Designing a minibinder for a TNT 1-94-like beta-barrel protein

A proline on a target loop is the landmark of this binding site, with a cysteine, leucines and accessible backbone groups nearby. The target is the retrovirus-related Pol polyprotein from transposon TNT 1-94-like beta-barrel domain-containing protein, from the PACMAD clade of grasses. Nothing here has been assayed: all structures and effects on binding are a model's predictions.

Target sequence: MPLPISYSEPKSSSTSTGASSNSSGNIGRAVWFIATRASNHMTGDLSLISDLVPLSNKVVEEGDGEGMQVCGKGSVNTETVVLPDVWYVPGLAVNLVSVGQLTDDPDLIVGFGGGACRINKASDGSVIGRARLRSDKRYEVDFLKFS

Starting binder, 71 residues: PLSFKNQLSEKDVEEFVEILLKRGKNIPFEEAKELLKEFLKEKGIPLPSSKKDIGEFNAFIMVFLRSIRRQ

Predicted complex (target, then binder):
């Protein structure tokens, strides 16, 4: 049974997912993680969003006591990730796919097992996305084409 | 208590979009910034003063500009 390669010295402080790169226009390789506790899909990378509309009065409840502001929302349409209704959260260092938002669609199943996550339609079994468990225990999206 | 965005309603946001559209889709960032400052003052909302709040303010202006340009 193959398992992720183990690390001898994990960074205990977790941290720095390091997802943001910065020469605007660097699109095709953004890294997304599956998040079971996020209420909405979100990104800190404005270049990933199209059809942007401003939002006020939204705060990400994540984490430390400060909360992060949601400044807008729109669609993400990259080579590997297609998602509607994604929040733009300046300062967010990672891109998150919300399991809760995905499963608002009653035909979608999100399944975890064997170091993999699969997103498929219950009605016909077609797979619309897949993620893999990394050594830091986060599920990185290989592709996800929500339509 | 303090983020300026928490004090703006959805109606306020829509109103500011209309203000920007009246000035034109190609309004420069610095002009849009001054307009948002004036808008906040008219609503009685304190201007951002901390580095974090100023960064959020500038990001929000970019969101408005992207929105009116429909890109």
């Amino acid at each position: 049974m193959p398992l992720p390669i183990s690390y001898s010295e994990p960074k205990s402080s977790s941290t720095s997912t390091g997802a943001s790169s910065n020469s605007s226009g660097n699109i095709g390789r953004a890294v997304w993680f599956i998040a079971t506790r996020a209420s909405n899909h979100m990104t800190g990378d404005l270049s990933l969003i199209s059809d942007l509309v401003p939002l006020s009065n939204k705060v990400v409840e994540e984490g430390d006591g400060e909360g992060m502001q949601v400044c807008g929302k729109g669609s993400v349409n990259t080579e590997t990730v297609v998602l509607p209704d994604v929040w733009y959260v300046p300062g967010l260092a990672v891109n998150l796919v919300s399991v809760g938002q995905l499963t608002d669609d009653p035909d979608l199943i999100v399944g975890f097992g064997g170091g993999a996550c699969r997103i498929n339609k219950a009605s016909d079994g077609s797979v619309i996305g897949r993620a893999r468990l990394r050594s830091d225990k986060r599920y990185e999206v290989d592709f996800l084409k929500f339509s | 208590p303090l983020s300026f965005k928490n004090q703006l309603s959805e109606k306020d946001v829509e109103e500011f979009v209309e203000i920007l559209l009246k000035r034109g889709k190609n309004i420069p960032f610095e002009e849009a910034k001054e307009l948002l400052k004036e808008f906040l003052k008219e609503k009685g909302i304190p201007l951002p003063s901390s580095k974090k709040d100023i960064g959020e303010f500038n990001a929000f202006i970019m969101v408005f500009l992207r929105s009116i340009r429909r890109q």

That proline, Pro54, meets Val13 on the binder's first helix and Phe60, Val63, Phe64 and Ser67 on its third. Each trial edits the best binder so far, called the working design, and is compared with it.

Trial 1. What does F64W do in the binder's third helix?

Result: The modelled interface deteriorates sharply. Phe64 rests against target Pro54, whereas the tryptophan variant cannot be placed reliably on the target. The larger ring may not fit, though there are no new contacts to confirm this.

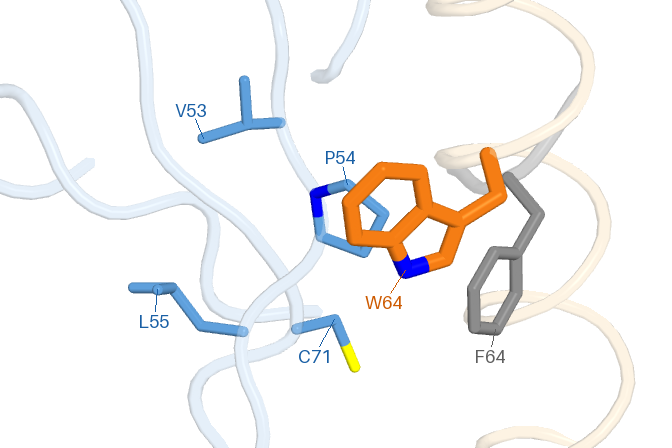
F64W overlaid on the earlier pose, with the old side chain gray, the new one orange and target residues, including Pro54, blue. Throughout, dashed lines are the polar contacts of just the one model drawn; some don't hold up in repeat predictions, and the text doesn't count them.

Trial 2. How does the binder respond to the loop edit S9T?

Result: The modelled interaction is essentially unchanged, and Ser9 stays. Serine grazes target Ser56 and Asn57, and threonine grazes only Ser56, so the added methyl group seems to have little to engage.

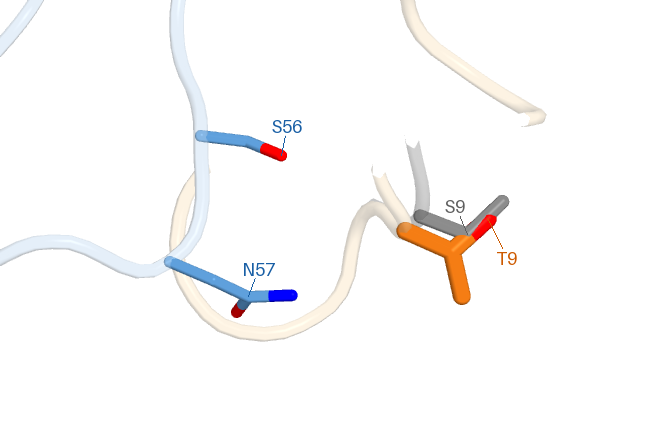
S9T beside target Ser56 and Asn57.

Trial 3. What follows from S3A, in the loop near the binder's amino terminus?

Result: The modelled interaction gets much weaker. Ser3 only brushes target Gln69, yet without its hydroxyl no dependable binding arrangement emerges. So faint a contact does not explain the loss.

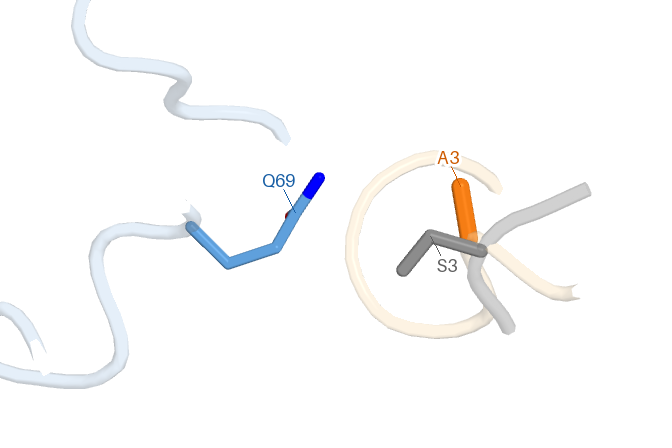
S3A overlaid on the earlier pose, near target Gln69.

Trial 4. How does A59L fare in the third helix?

Result: It makes the modelled interface deteriorate severely. Ala59 sits against target Pro90, and with leucine the binder's placement becomes uncertain. Probably the helix lies close enough here to admit a methyl group but not a bulky, branched chain.

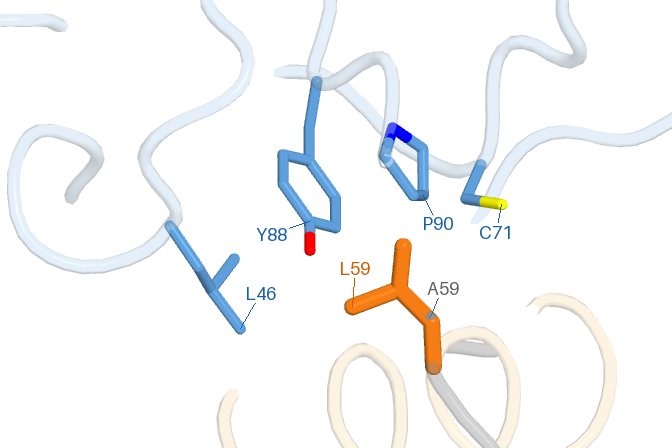
A59L overlaid on the earlier pose, near target Tyr88 and Pro90.

Trial 5. What happens with F60W, one residue further along?

Result: The modelled interface holds about level, so Phe60 stays. Phenylalanine lies against target Pro54, Leu55 and Cys71. Tryptophan adds hydrogen bonds to the backbone of Leu55 and Cys71 and trades the Pro54 contact for Ser56, changes that may cancel out.

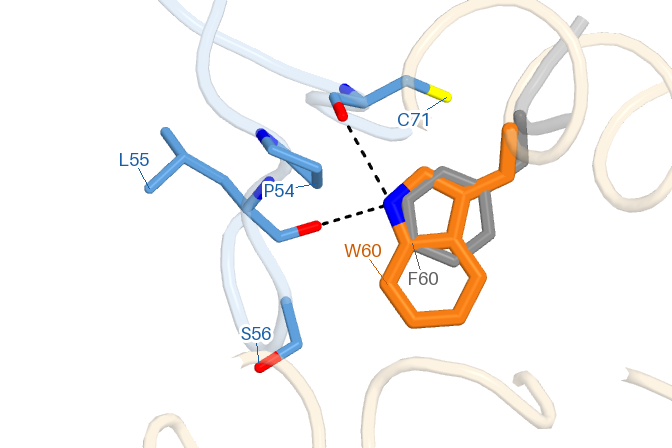
F60W among target Pro54, Leu55, Ser56 and Cys71.

Trial 6. What is the effect of K5L in the binder's opening loop?

Result: The modelled interface improves, and K5L enters the working design. Lys5 hydrogen-bonds to the backbone of target Leu55 and Val70 and touches Gln69 and Cys71. Leu5 keeps the Gln69 contact and forms a backbone-to-backbone hydrogen bond with target Asn57. Since that bond needs no side chain, leucine may help by letting the loop settle differently.

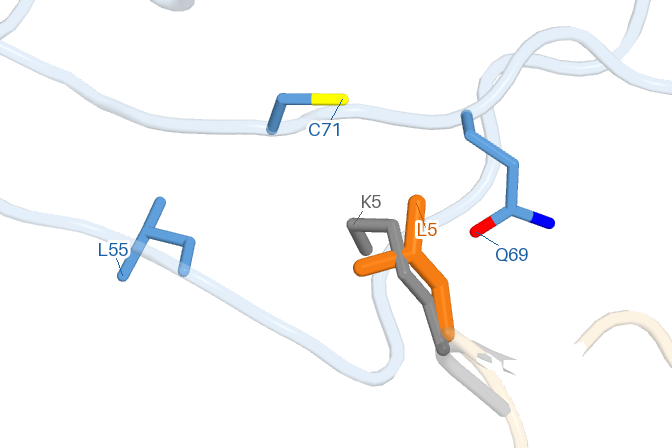
K5L near target Leu55, Gln69 and Cys71, with the old binder overlaid on the new pose.

Trial 7. What comes of N58Y+F60L, both in the third helix?

Result: The modelled interaction gets weaker. Binder position 58 has no lasting target contact with either residue. Leu60 merely skims target Cys71, giving up the ring's packing against Pro54 and Leu55. That is a plausible cause, although the edits are not tested separately.

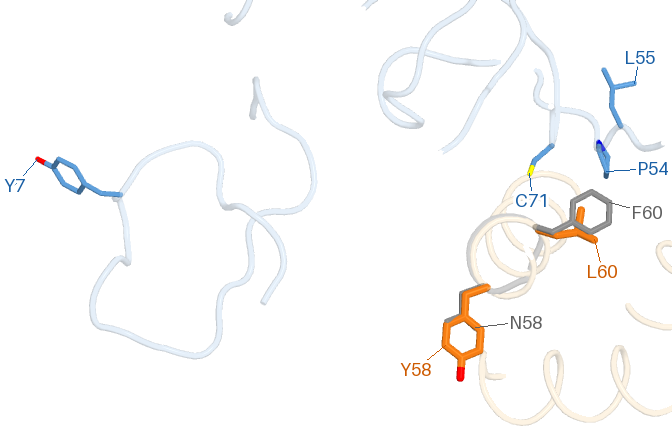
N58Y+F60L with target Pro54, Leu55 and Cys71.

Trial 8. How does V13I play out in the first helix?

Result: The modelled interface deteriorates. Val13 contacts target Pro54, and isoleucine keeps that contact while also reaching Ser56. The contacts offer no clear reason for the decline, but they show that touching more of the target need not help.

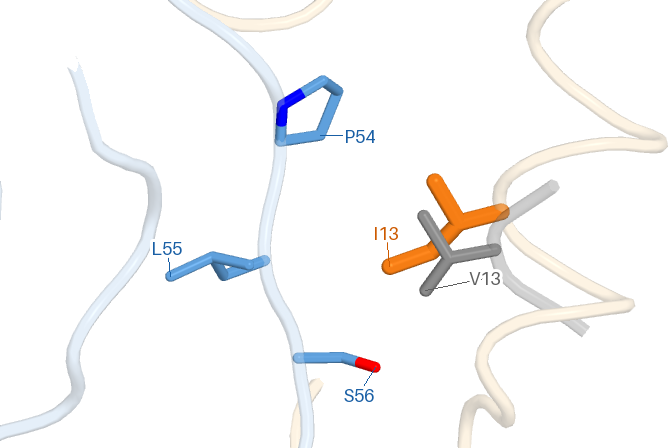
V13I beside target Pro54, Leu55 and Ser56.

Trial 9. What does E56I+V63P do in the third helix?

Result: The modelled interaction becomes far weaker, with no trustworthy placement of the binder. Before the edits, Glu56 leans on target Gln69, and Val63 nestles among target Leu52, Pro54, Cys71 and Tyr88. Proline lacks the backbone hydrogen that helices rely on and could distort this region, but E56I may share the blame.

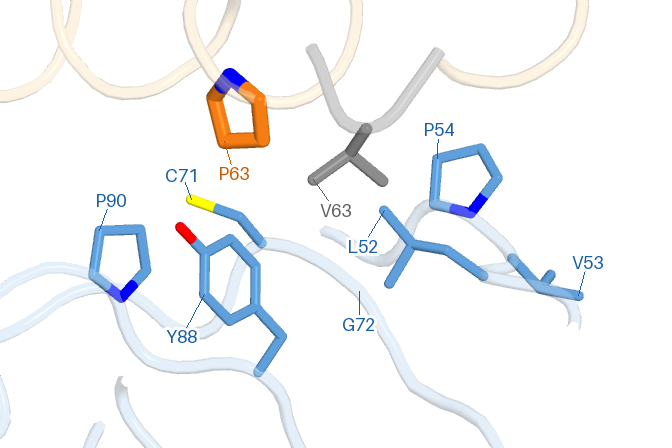
V63P among target Leu52, Pro54, Cys71 and Tyr88.

Trial 10. What about V13R+F60L, which spans the first and third helices?

Result: A large deterioration of the modelled interface follows. Both original side chains touch target Pro54, and the variant finds no convincing position on the target. Adding a long, charged residue while removing a ring may disrupt the nonpolar cluster around the proline.

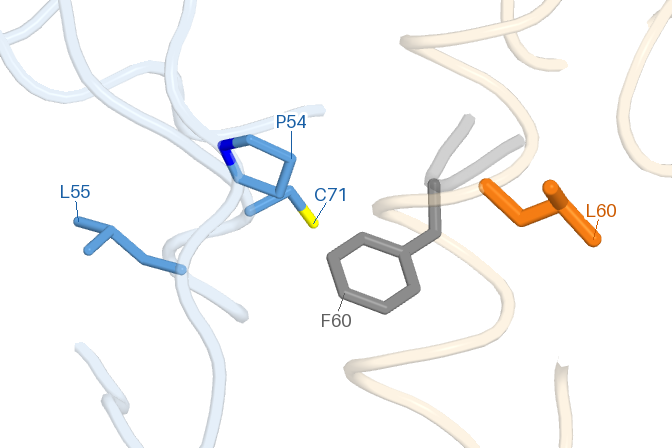
F60L near target Pro54, Leu55 and Cys71.

Trial 11. What happens when F16L+E56Y alters the same two helices?

Result: The modelled interaction gets much stronger, and both edits are carried forward. Tyr56 retains glutamate's contact with target Gln69, hydrogen-bonds to that residue's backbone and reaches Pro90. Elsewhere, binder Lys52 gains a salt bridge to target Glu66 and binder Leu5 meets target Ser56, while binder Phe60 loses touch with Pro54. Tyrosine's pairing of a broad ring with a hydroxyl is the likelier explanation. Binder position 16 has no stable target contact before or after, but an indirect contribution from F16L cannot be excluded.

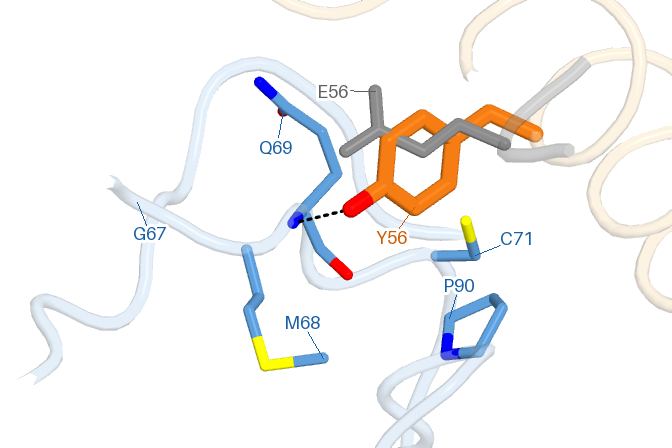
E56Y with target Gln69, Pro90 and their neighbors.

Trial 12. How does L5Y fare in the opening loop?

Result: The modelled interface deteriorates, and Leu5 remains. Tyrosine preserves the backbone bond to target Asn57 and the contact with Gln69, but not the one with Ser56. Binder Arg66 picks up packing against target Leu46. The rigid ring may suit this loop less well than leucine does.

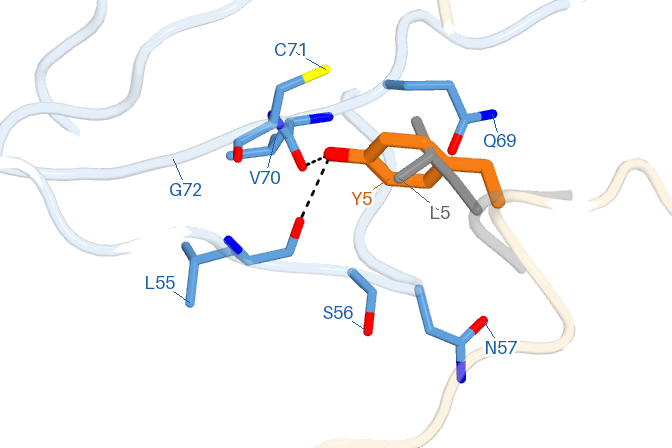
L5Y near target Ser56, Asn57 and Gln69.

Trial 13. What is the effect of G55L+F60V in the third helix?

Result: The pair leaves the modelled interaction much weaker. Binder position 55 makes no persistent target contact either way. Val60 still touches target Cys71 but loses target Leu55, and a new hydrogen bond from binder Ser3 to target Gln69 does not compensate. Valine may be too short, though replacing the glycine could also matter.

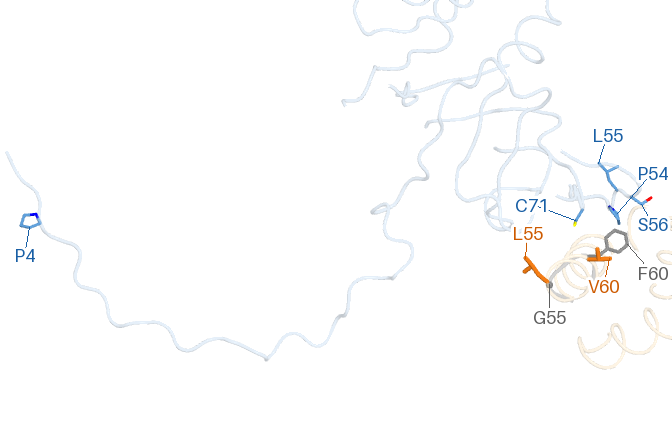
G55L+F60V with target Pro54, Leu55 and Cys71.

Trial 14. Where does F60S+S67N, in the same helix, take the design?

Result: The modelled interface deteriorates greatly. Ser60 hardly reaches target Cys71 and loses Leu55, while Asn67 keeps serine's hydrogen bond to the backbone of target Leu52 and touches Pro54. Binder Leu5 shifts from target Ser56 to Cys71, and binder Arg70 gains a salt bridge with target Asp51. Loss of the aromatic ring probably outweighs these additions, but neither edit is tested alone.

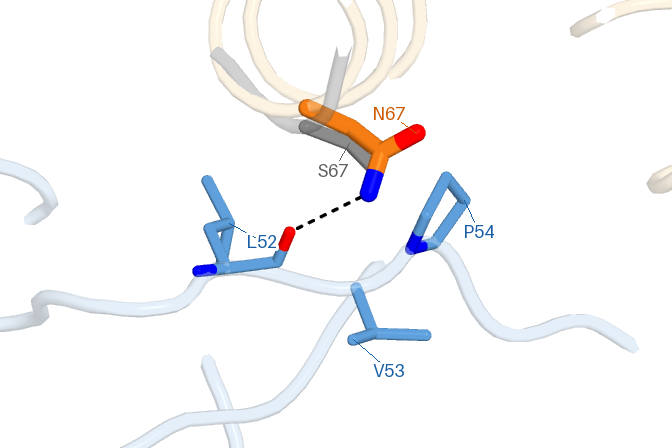
S67N beside target Leu52, Val53 and Pro54.

Trial 15. What does R66F do near the end of the third helix?

Result: The modelled interaction gets far weaker. Arg66 hydrogen-bonds to the backbone of target Leu46 and Ile49 and lies along Leu52, whereas phenylalanine only rests against Leu46. This spot appears to need a long side chain that can donate hydrogen bonds to backbone carbonyls.

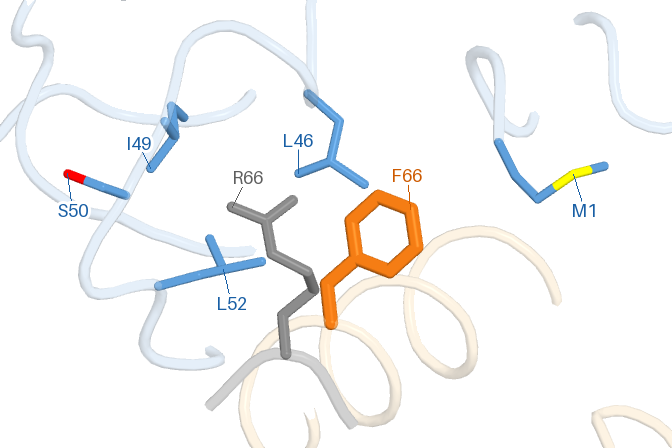
R66F near target Leu46, Ile49 and Leu52.

Trial 16. How does the binder respond to F60Y in the third helix?

Result: The modelled interface improves, and Tyr60 joins the working design. It keeps phenylalanine's contacts with target Leu55 and Cys71, regains Pro54 and hydrogen-bonds to the Leu55 backbone, although binder Leu5 loses target Ser56. Tryptophan, tried in the starting design, also bonds to the backbone but gives up Pro54. Tyrosine's advantage may be that it manages both.

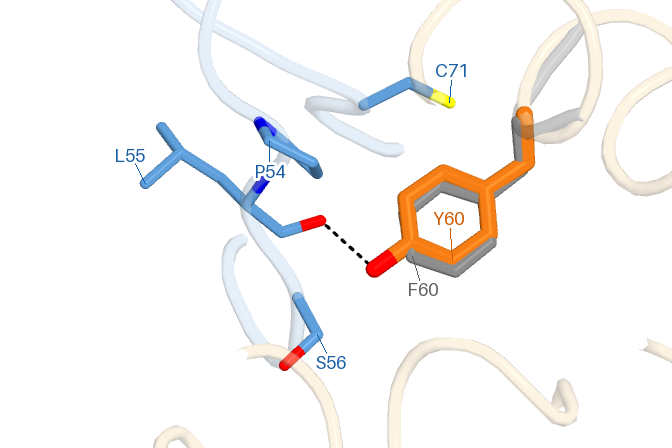
F60Y among target Pro54, Leu55, Ser56 and Cys71.

Trial 17. What comes of R70H in the binder's tail?

Result: Little changes in the modelled interaction, and Arg70 is retained. Arginine only grazes target Asp51, and histidine makes no consistent contact, suggesting there is little to lose here.

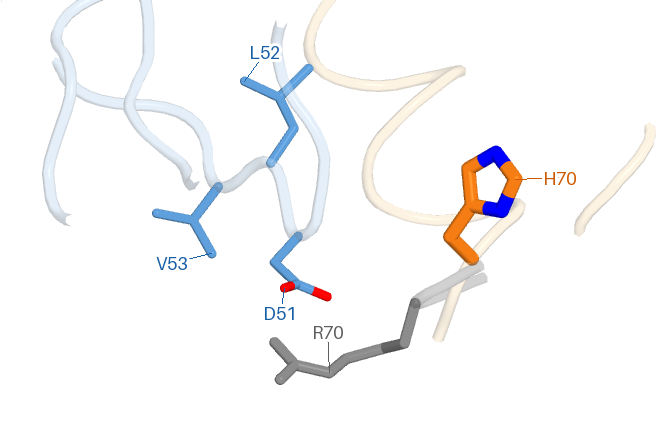
R70H near target Asp51, Leu52 and Val53.

Trial 18. What follows from Y60F+I61L in the third helix?

Result: The modelled interface deteriorates steeply. Phe60 holds only target Cys71, losing Pro54, Leu55 and the backbone hydrogen bond, while binder Leu5 regains target Ser56. Neither residue at binder position 61 steadily touches the target. Still, the loss exceeds the earlier gain from F60Y, so I61L may add an indirect cost.

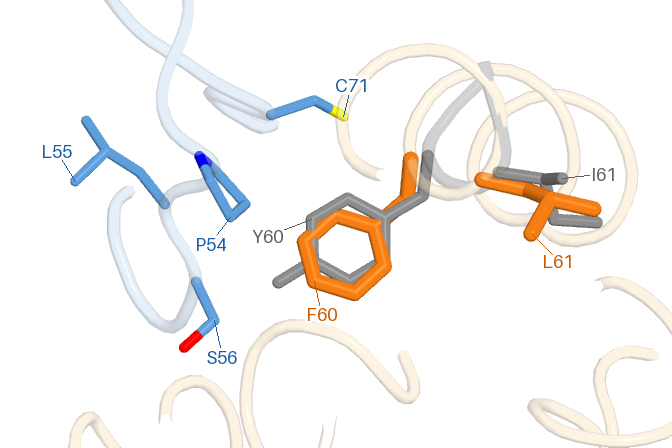
Y60F+I61L with target Pro54, Leu55, Ser56 and Cys71.

The best design overall comes from trial 16 and carries K5L+F16L+E56Y+F60Y. Its modelled interface is greatly improved over the start and is predicted with confidence.

Final sequence: PLSFLNQLSEKDVEELVEILLKRGKNIPFEEAKELLKEFLKEKGIPLPSSKKDIGYFNAYIMVFLRSIRRQ

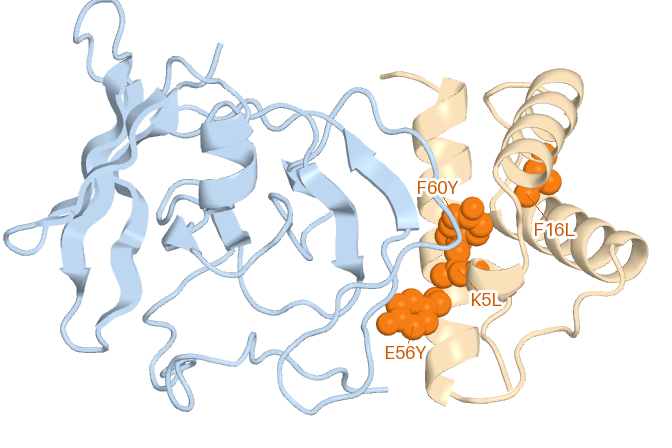
The whole final complex, with the target pale blue, the binder pale orange and side chains that differ from the start as orange spheres.

The predictions favor a binder whose third helix combines close packing with hydrogen bonds to the target's backbone. Tyrosine suits position 60, against target Pro54, Leu55 and Cys71. It also appears to suit position 56, against target Gln69 and Pro90, though it arrives together with Leu16. Binder Arg66 and Ser67 supply further bonds to the backbone, and binder Lys52 pairs with target Glu66. In the opening loop, leucine is preferred to lysine or tyrosine at position 5.

Around these anchors, the predictions favor nonpolar side chains of the original size: binder Val13, Val63 and Phe64 at target Pro54, and binder Ala59 at target Pro90. They argue against added bulk at binder positions 13, 59 and 64, and against removing the polar groups of Ser3 or Arg66. With less certainty, because the evidence comes from paired edits, they also disfavor proline at position 63 and smaller, nonaromatic residues at position 60.